# Side-chain replacements in a minibinder against a DUF1795 protein

The target was a DUF1795 domain-containing protein from Alteromonadales.

Target sequence: MKAIISLLLAIIPSTASSHDLAEYPKSICTESDLTLKIVDVSYCVPKNTLDKVDFLGLNSHTVTISNGEDELTIGLNPPNIAISNLHKKFNVSVHDFFLGLYRNTLKTEKLALIKQAFDINESNKMKVYKKGNLFAFTITGSNIDYDRVYLNKIGSDIIYQITGEYDDKQLLEILARITY

Starting minibinder: MKIRLIKDADDEEAWALLLREGRKKFKDGSSENNEKFARIFNRVENARENGRLYVAEDDDGRIIIIIPEED

A model of the two together, with the target as the first chain:
Amino acid sequence: MKAIISLLLAIIPSTASSHDLAEYPKSICTESDLTLKIVDVSYCVPKNTLDKVDFLGLNSHTVTISNGEDELTIGLNPPNIAISNLHKKFNVSVHDFFLGLYRNTLKTEKLALIKQAFDINESNKMKVYKKGNLFAFTITGSNIDYDRVYLNKIGSDIIYQITGEYDDKQLLEILARITY
Amino acid sequence: MKIRLIKDADDEEAWALLLREGRKKFKDGSSENNEKFARIFNRVENARENGRLYVAEDDDGRIIIIIPEED
Repeated sequence: MKAIISLLLAIIPSTASSHDLAEYPKSICTESDLTLKIVDVSYCVPKNTLDKVDFLGLNSHTVTISNGEDELTIGLNPPNIAISNLHKKFNVSVHDFFLGLYRNTLKTEKLALIKQAFDINESNKMKVYKKGNLFAFTITGSNIDYDRVYLNKIGSDIIYQITGEYDDKQLLEILARITY
Repeated sequence: MKIRLIKDADDEEAWALLLREGRKKFKDGSSENNEKFARIFNRVENARENGRLYVAEDDDGRIIIIIPEED
């Protein structure tokens, strides 16, 4: 028993906890940053980088940040809006829906159509970043109108969506500015 | 093109189409656009729950249009 447990522990402490998941970036927020609050999510920005911040809705569920022509929208999106309640059609959680979409494990003959609805194709790639129970499901690429991040915690139906035009380096910076 | 009542087997494809068309029309995820899409989504869900949701199929049997019918 101990030898089996020790072997499993020796295998488990490799440099990555999973082959297909990335580590969520470490925070780059500083005390001099402006902190924008979107319900339970905080986003930190250097004070001198903002031209405009729009709070939309009575409860400030969505914030649009502008710097010149670049726009970033961060908002709480219920699953009926963010994913058309597709997780319910598969009888899975929001987390398991996104992870199944990423791993191609959703039980359907229509997986290609579902992935197309999320712009997951050869020109765009889905990546998954993890920190504890927090997951960032990201879809970015050259054949997409807007790049997207879906933030979700295991056990929650709450989805935050981050929409804009950003490359892979900018995506990592965006994730590093999120506290959730 | 054939118009028919939606079946349970169509739901995954139909809701994926709804999402794709909604994102094309309401693309930035703003609160205003989310409210517009939510109204459309609610019409479609209501029609589905009450047996009034139709789909249009092309000749290959792919769903190309979602048609919520009023009472």

Every structure and binding outcome here came from computation, and none from experiment.

1. The first mutant changed the binder's first helix: Asp11 to Glu, Glu12 to Ser and Arg23 to Asn. Asp11 had rested against target Lys89, and Glu12 had met target Phe90 and Thr108. Arg23 had formed a salt bridge to target Asp119 and a hydrogen bond to the Ala117 backbone. According to the prediction, these replacements made the binder far worse at holding the target. No reliable complex emerged. Asparagine lacks arginine's reach and charge, a plausible cause, though the replacements could not be judged separately.

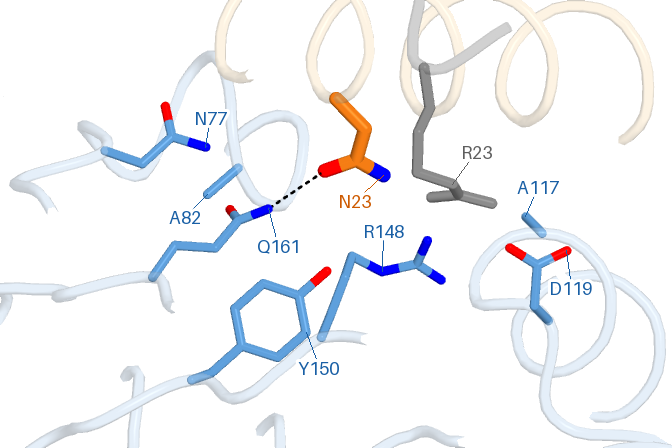
Arg23 to Asn near target Ala117, Asp119 and Arg148, with the old side chain gray, the new one orange and target residues blue. In every panel, a dashed line is a polar contact in that particular model; only those that persist from model to model count as bonds in the text.

2. Again from the starting design, Leu18 went to Met, Asn34 to His and Phe41 to Tyr. Leu18 had grazed target Ser84. In the second helix, Asn34 had contacted target Asn77 and Ile81, while Phe41 lay against target Asn80, Ser84 and Asn85. Taken as a whole, this mutant was expected to bind less tightly than the running best. Its placement was uncertain, leaving no contacts to explain the loss.

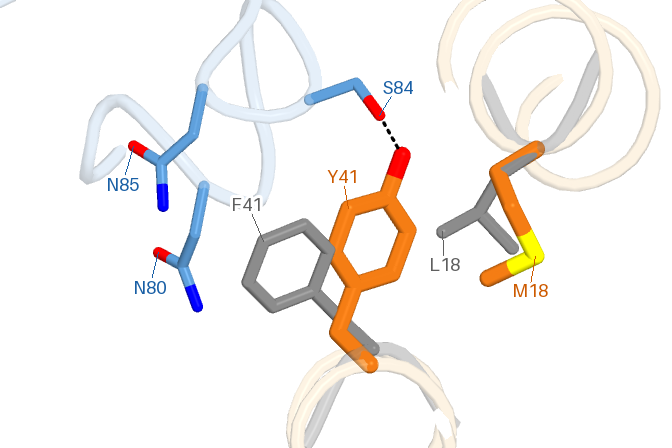
Phe41 to Tyr and Leu18 to Met beside target Asn80, Ser84 and Asn85.

3. Asp11 to Glu returned, paired with Gly29 to Gln in the loop between the helices. Asp11 had touched target Lys89, and Gly29 had only skimmed target Thr62 and Thr73. Probably, the model indicated, the pair left the binder binding more tightly, and it became the running best. The longer Glu11 made a salt bridge to Lys89. Gln29 hydrogen-bonded to target Thr163 and the backbones of Thr73 and Gln161. Its amide, both donor and acceptor, seemed well suited to these polar strands.

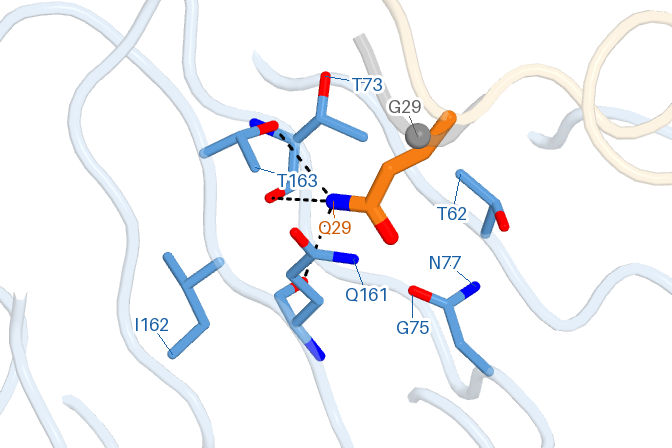
Gly29 to Gln among target Thr62, Thr73, Gln161 and Thr163.

4. Next came Ala16 to Tyr, Leu19 to Tyr and Arg23 to Gln. Ala16 had sat against target Ile114, Leu19 against target Ile83, Ser84 and Phe118, and Arg23 had hydrogen-bonded to target Ala117 and Tyr150. The predicted outcome for engagement of the target was a large loss. The binder found no dependable position. The aromatic rings may have crowded the helix's contact face, and glutamine also removed a positive charge.

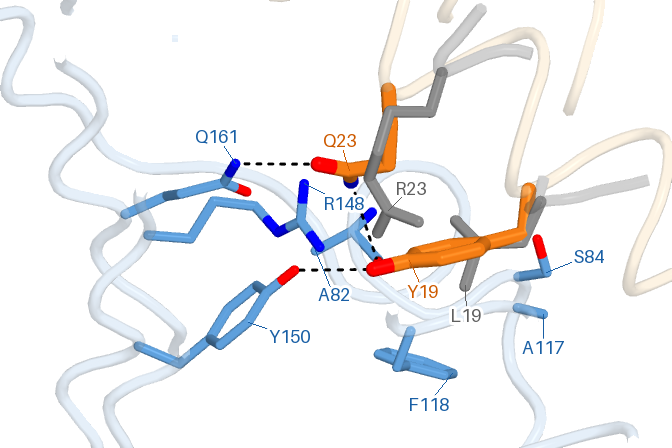
Leu19 to Tyr and Arg23 to Gln near target Ser84, Ala117, Phe118 and Tyr150.

5. This mutant combined Ala9 to Glu, Leu19 to Val and Lys27 to Arg. Ala9 had lacked a steady partner, Leu19 had occupied the patch around target Ile83 and Phe118, and Lys27 had brushed target Tyr146. The prediction had the binder holding the target better, so all three were kept. Glu9 made a backbone hydrogen bond with target Lys110, and the compact Val19 added target Leu86 to its neighbors. Arg27 lay against Tyr146 and bridged to target Glu165, plausibly helped by its broad, charged tip.

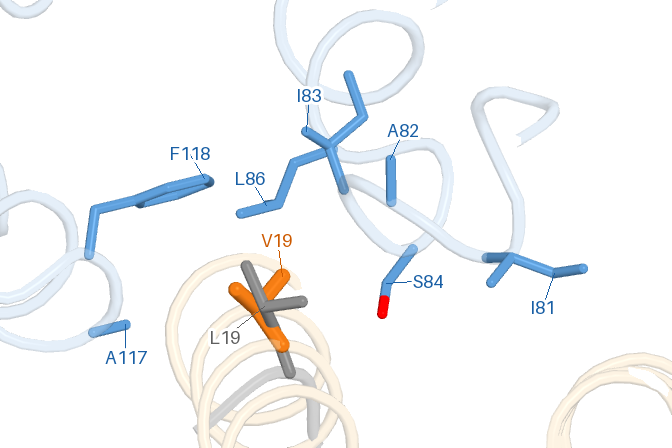
Leu19 to Val amid target Ile83, Ser84, Leu86 and Phe118.

6. The replacements were Arg20 to Leu, Asn34 to Ile and Ile66 to Leu. Arg20 had leaned on target Ala117 and Asn34 on target Ile81, while Ile66, in a strand, had no lasting target contact. As modelled, this mutant might well bind more tightly than the running best, which it replaced. Leu20 hardly reached Ala117, and Leu66 stayed off the interface. Ile34 retained Ile81, now joined by binder Phe26. More hydrophobic cover for Ile81 may have helped, though the contacts changed little.

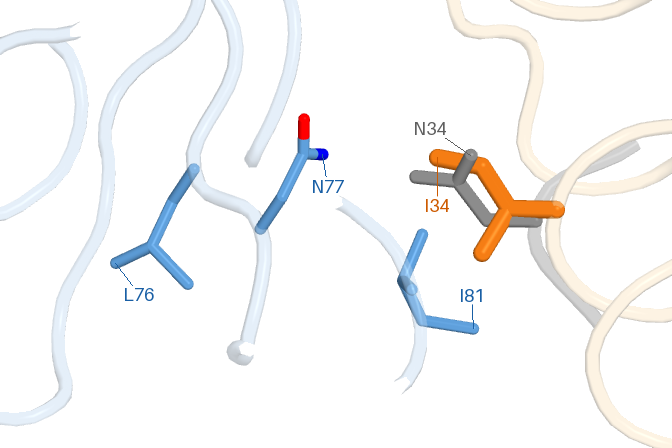
Asn34 to Ile beside target Asn77 and Ile81.

7. Ala16 to Asp accompanied Gln29 to Glu. Ala16 had nestled against target Ile114, and Gln29 had hydrogen-bonded to target Thr62, Gln161 and Thr163. Probably, by the computation, these left the binder binding much less tightly. It adopted a different pose in which neither new residue kept a steady contact. A charge beside isoleucine is costly to bury, and glutamate cannot donate glutamine's side-chain hydrogen bonds, so either could have been responsible.

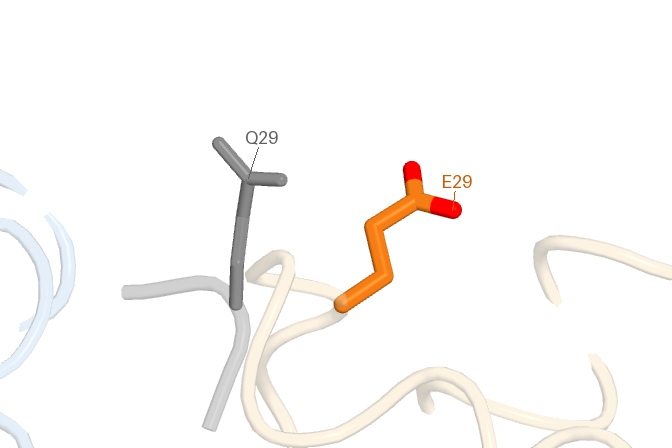
Gln29 to Glu, with the old binder laid onto the new pose and no target residue near enough to draw.

8. Phe26 went to Val, Gln29 to Ser and Phe37 to Asn. Both phenylalanines had pressed on target Ile81, while Gln29 reached the strands bearing target Gln161 and Thr163. For engagement of the target, the computed outcome was a steep loss. Val26 met target Tyr146 instead, Asn37 had no stable partner, and Ser29 only grazed the strands. The shorter side chains apparently weakened both the hydrophobic and the polar attachment.

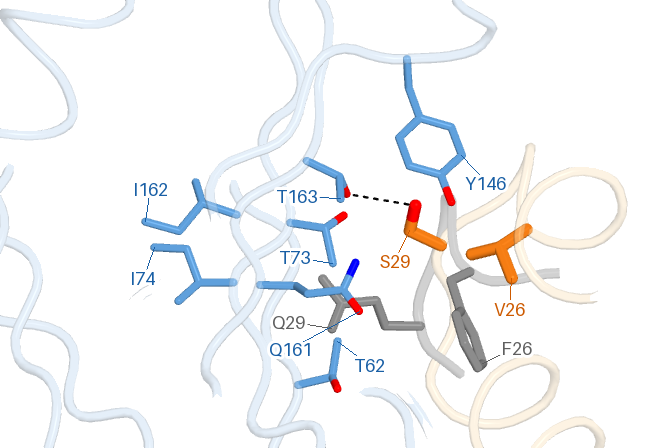
Gln29 to Ser and Phe26 to Val near target Thr73, Tyr146, Gln161 and Thr163.

9. This mutant carried Glu12 to Ile and Phe26 to Leu. Glu12 had touched target Phe90 and hydrogen-bonded to Thr108, and Phe26 had covered target Ile81. According to the prediction, the pair made the binder better at holding the target, and both were carried forward. Ile12 gave up the hydrogen bond but fitted against target Phe90, Lys110 and Ile114, while Leu26 preserved the Ile81 contact. A hydrocarbon side chain likely suited the largely nonpolar surroundings of position 12.

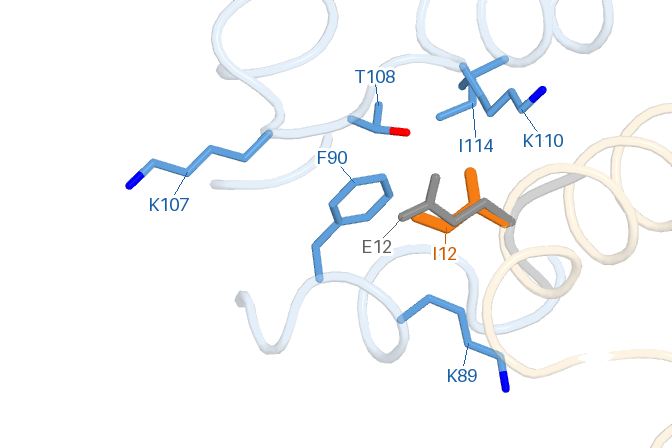
Glu12 to Ile among target Phe90, Thr108, Lys110 and Ile114.

10. Arg23 to Gln was combined with Gln29 to Arg and Ala38 to Val. Arg23 had by now bridged to target Asp119 and Asp145, despite nearby Arg148. Gln29 had bonded to target Asn77, Gln161 and Thr163, and Ala38 had skimmed target Ile81. Taken together, the changes gave a mutant predicted to bind far less tightly than the running best. No trustworthy pose remained. Losing the salt bridges was a likely contributor, although Arg23 was never replaced alone.

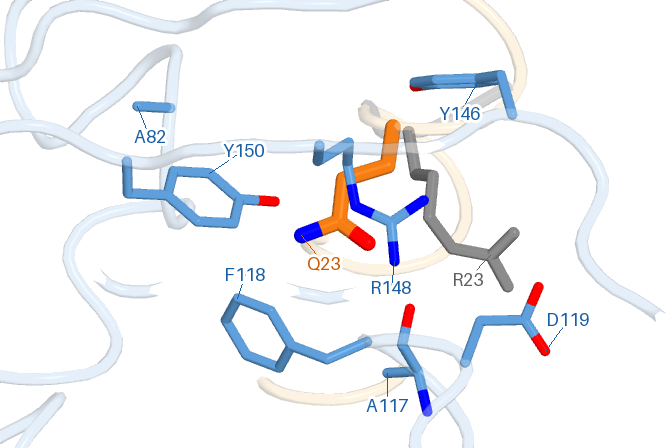
Arg23 to Gln near target Asp119, Tyr146 and Arg148, with the mutant laid onto the earlier design's pose.

11. Val19 to Lys came with Arg27 to Glu. Val19 had been surrounded by target Ile83, Leu86, Ala117 and Phe118. Arg27 had engaged target Asp145, Tyr146, Thr163 and Glu165. Probably, as modelled, this left the binder gripping much more weakly. Lys19 lost Ile83 and Leu86 and brought its charge near target Arg148, while Glu27 lost the Glu165 salt bridge and sat by Asp145. Repulsion at both sites offered a reasonable explanation.

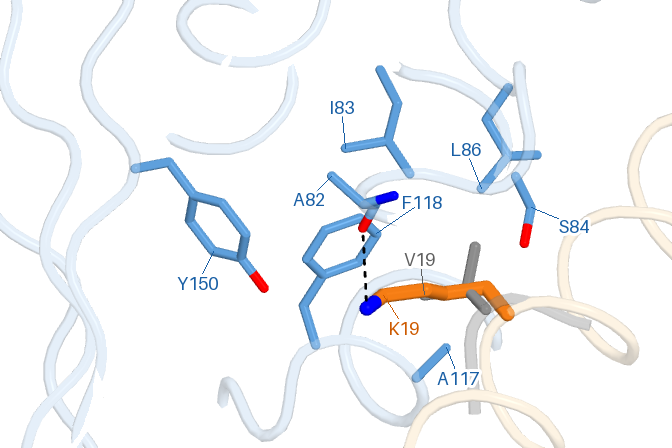
Val19 to Lys near target Ile83, Leu86, Ala117 and Phe118.

12. Arg27 to Glu was tried again, with Gln29 to Asn. These loop residues had tied the binder to target Asp145 and Glu165, and to Asn77, Gln161 and Thr163, respectively. The expected outcome for target engagement was a large loss. Glu27 held no steady contact, and Asn29 lay against target Tyr146, without its predecessor's hydrogen bonds. An acid facing acids and a shortened amide may both have dislodged the loop.

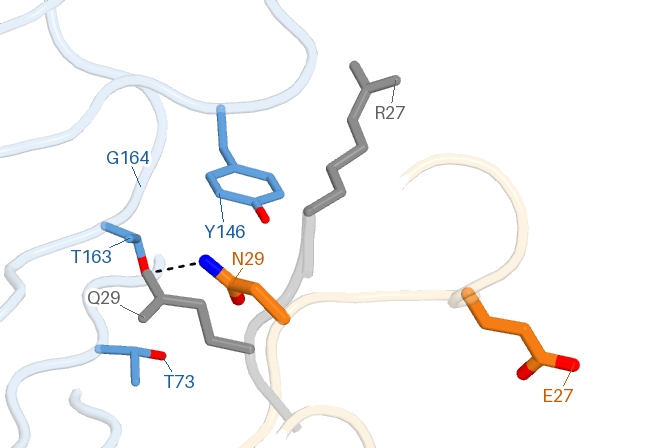
Gln29 to Asn and Arg27 to Glu near target Thr73, Tyr146 and Thr163, with the old binder laid onto the new pose.

13. Ile12 went to Ala and Glu45 to Tyr. Ile12 had filled the space by target Phe90, Lys110 and Ile114, whereas Glu45, in the second helix, had just reached target Asn85. The prediction made this binder much worse at holding the target. The complex could not be placed with confidence. Alanine probably left a nonpolar gap, though the tyrosine may also have interfered.

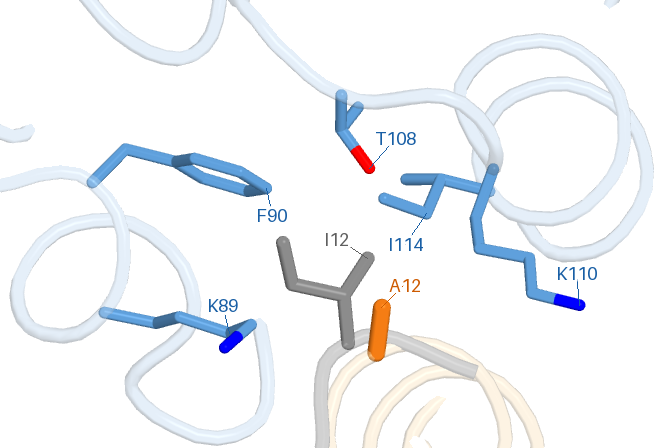
Ile12 to Ala beside target Phe90, Lys110 and Ile114.

14. Glu11 to Asn was paired with Phe37 to Leu. Glu11 had formed the salt bridge to target Lys89, and Phe37 had rested on target Ile81. By computation, this mutant might well bind far less tightly than the running best. It yielded no credible pose. Asparagine could not supply the charge, and leucine offered less surface than the ring, but their shares of the loss were unresolved.

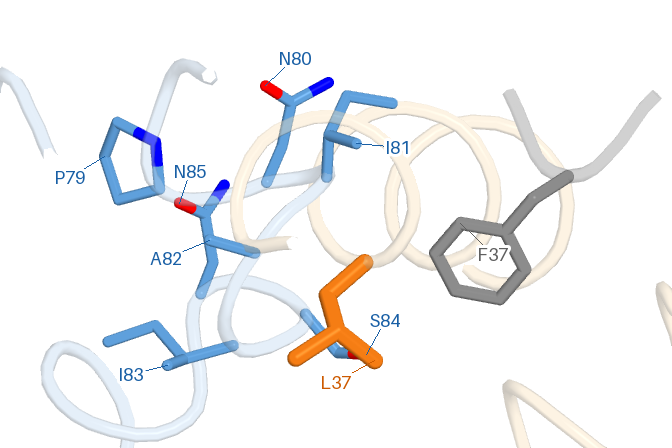
Phe37 to Leu near target Asn80 and Ile81, with the mutant laid onto the earlier design's pose.

15. Leu18 to Tyr accompanied Leu26 to Phe, a reversion. Leu18 had made a backbone hydrogen bond with target Ser84, and Leu26 had touched target Ile81. Probably, the model suggested, these left the binder binding far less tightly. Tyr18 merely brushed Ser84, Phe26 had no steady partner, and binder Val19 lost target Ile83. Earlier running bests had accommodated Phe26, so the bulky tyrosine or the combination was the likelier cause.

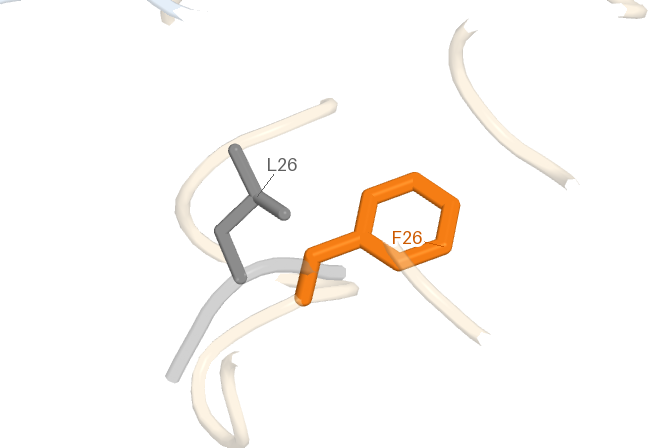
Leu26 to Phe, with the old binder laid onto the new pose and no target residue near enough to draw.

The overall best was mutant 9, which included the replacements of mutants 3, 5 and 6. Its interface was confidently modelled, and it was predicted to bind far better than the starting design.

Final minibinder: MKIRLIKDEDEIEAWALLVLEGRKKLRDQSSENIEKFARIFNRVENARENGRLYVAEDDDGRIIILIPEED

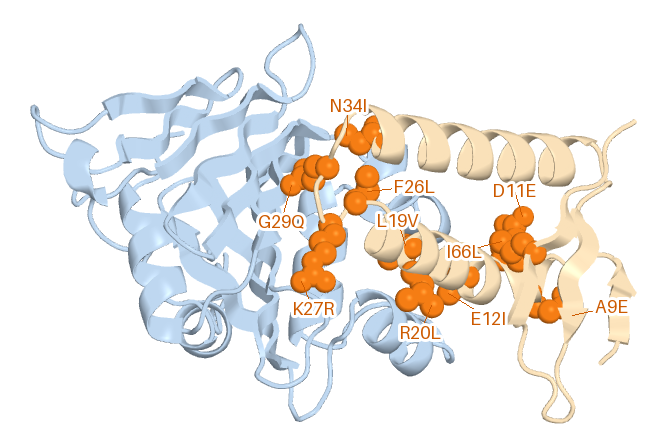
The final complex, with the target pale blue, the binder pale orange and side chains that differ from the start as orange spheres.

For this target, the predictions favored a first helix presenting modest nonpolar side chains: Ile12 toward target Phe90 and Ile114, Ala16 toward Ile114, and Val19 toward Ile83, Leu86 and Phe118. Binder Leu26, Ile34 and Phe37 covered target Ile81, while Trp15 and Phe41 lay against target Ser84.

Around this core they favored long, complementary polar side chains: Glu11 for target Lys89, Glu13 for Lys110, Arg23 for Asp119 and Asp145, Arg27 for Glu165, and Gln29 for the strands around Gln161 and Thr163.

They disfavored mutants with a charge at binder position 16 or 19, tyrosine at 16, 18 or 19, an acid at 27, smaller residues at 12 or 37, or substitutes for Arg23 or Gln29. Because every mutant combined replacements, each of these preferences remained an inference.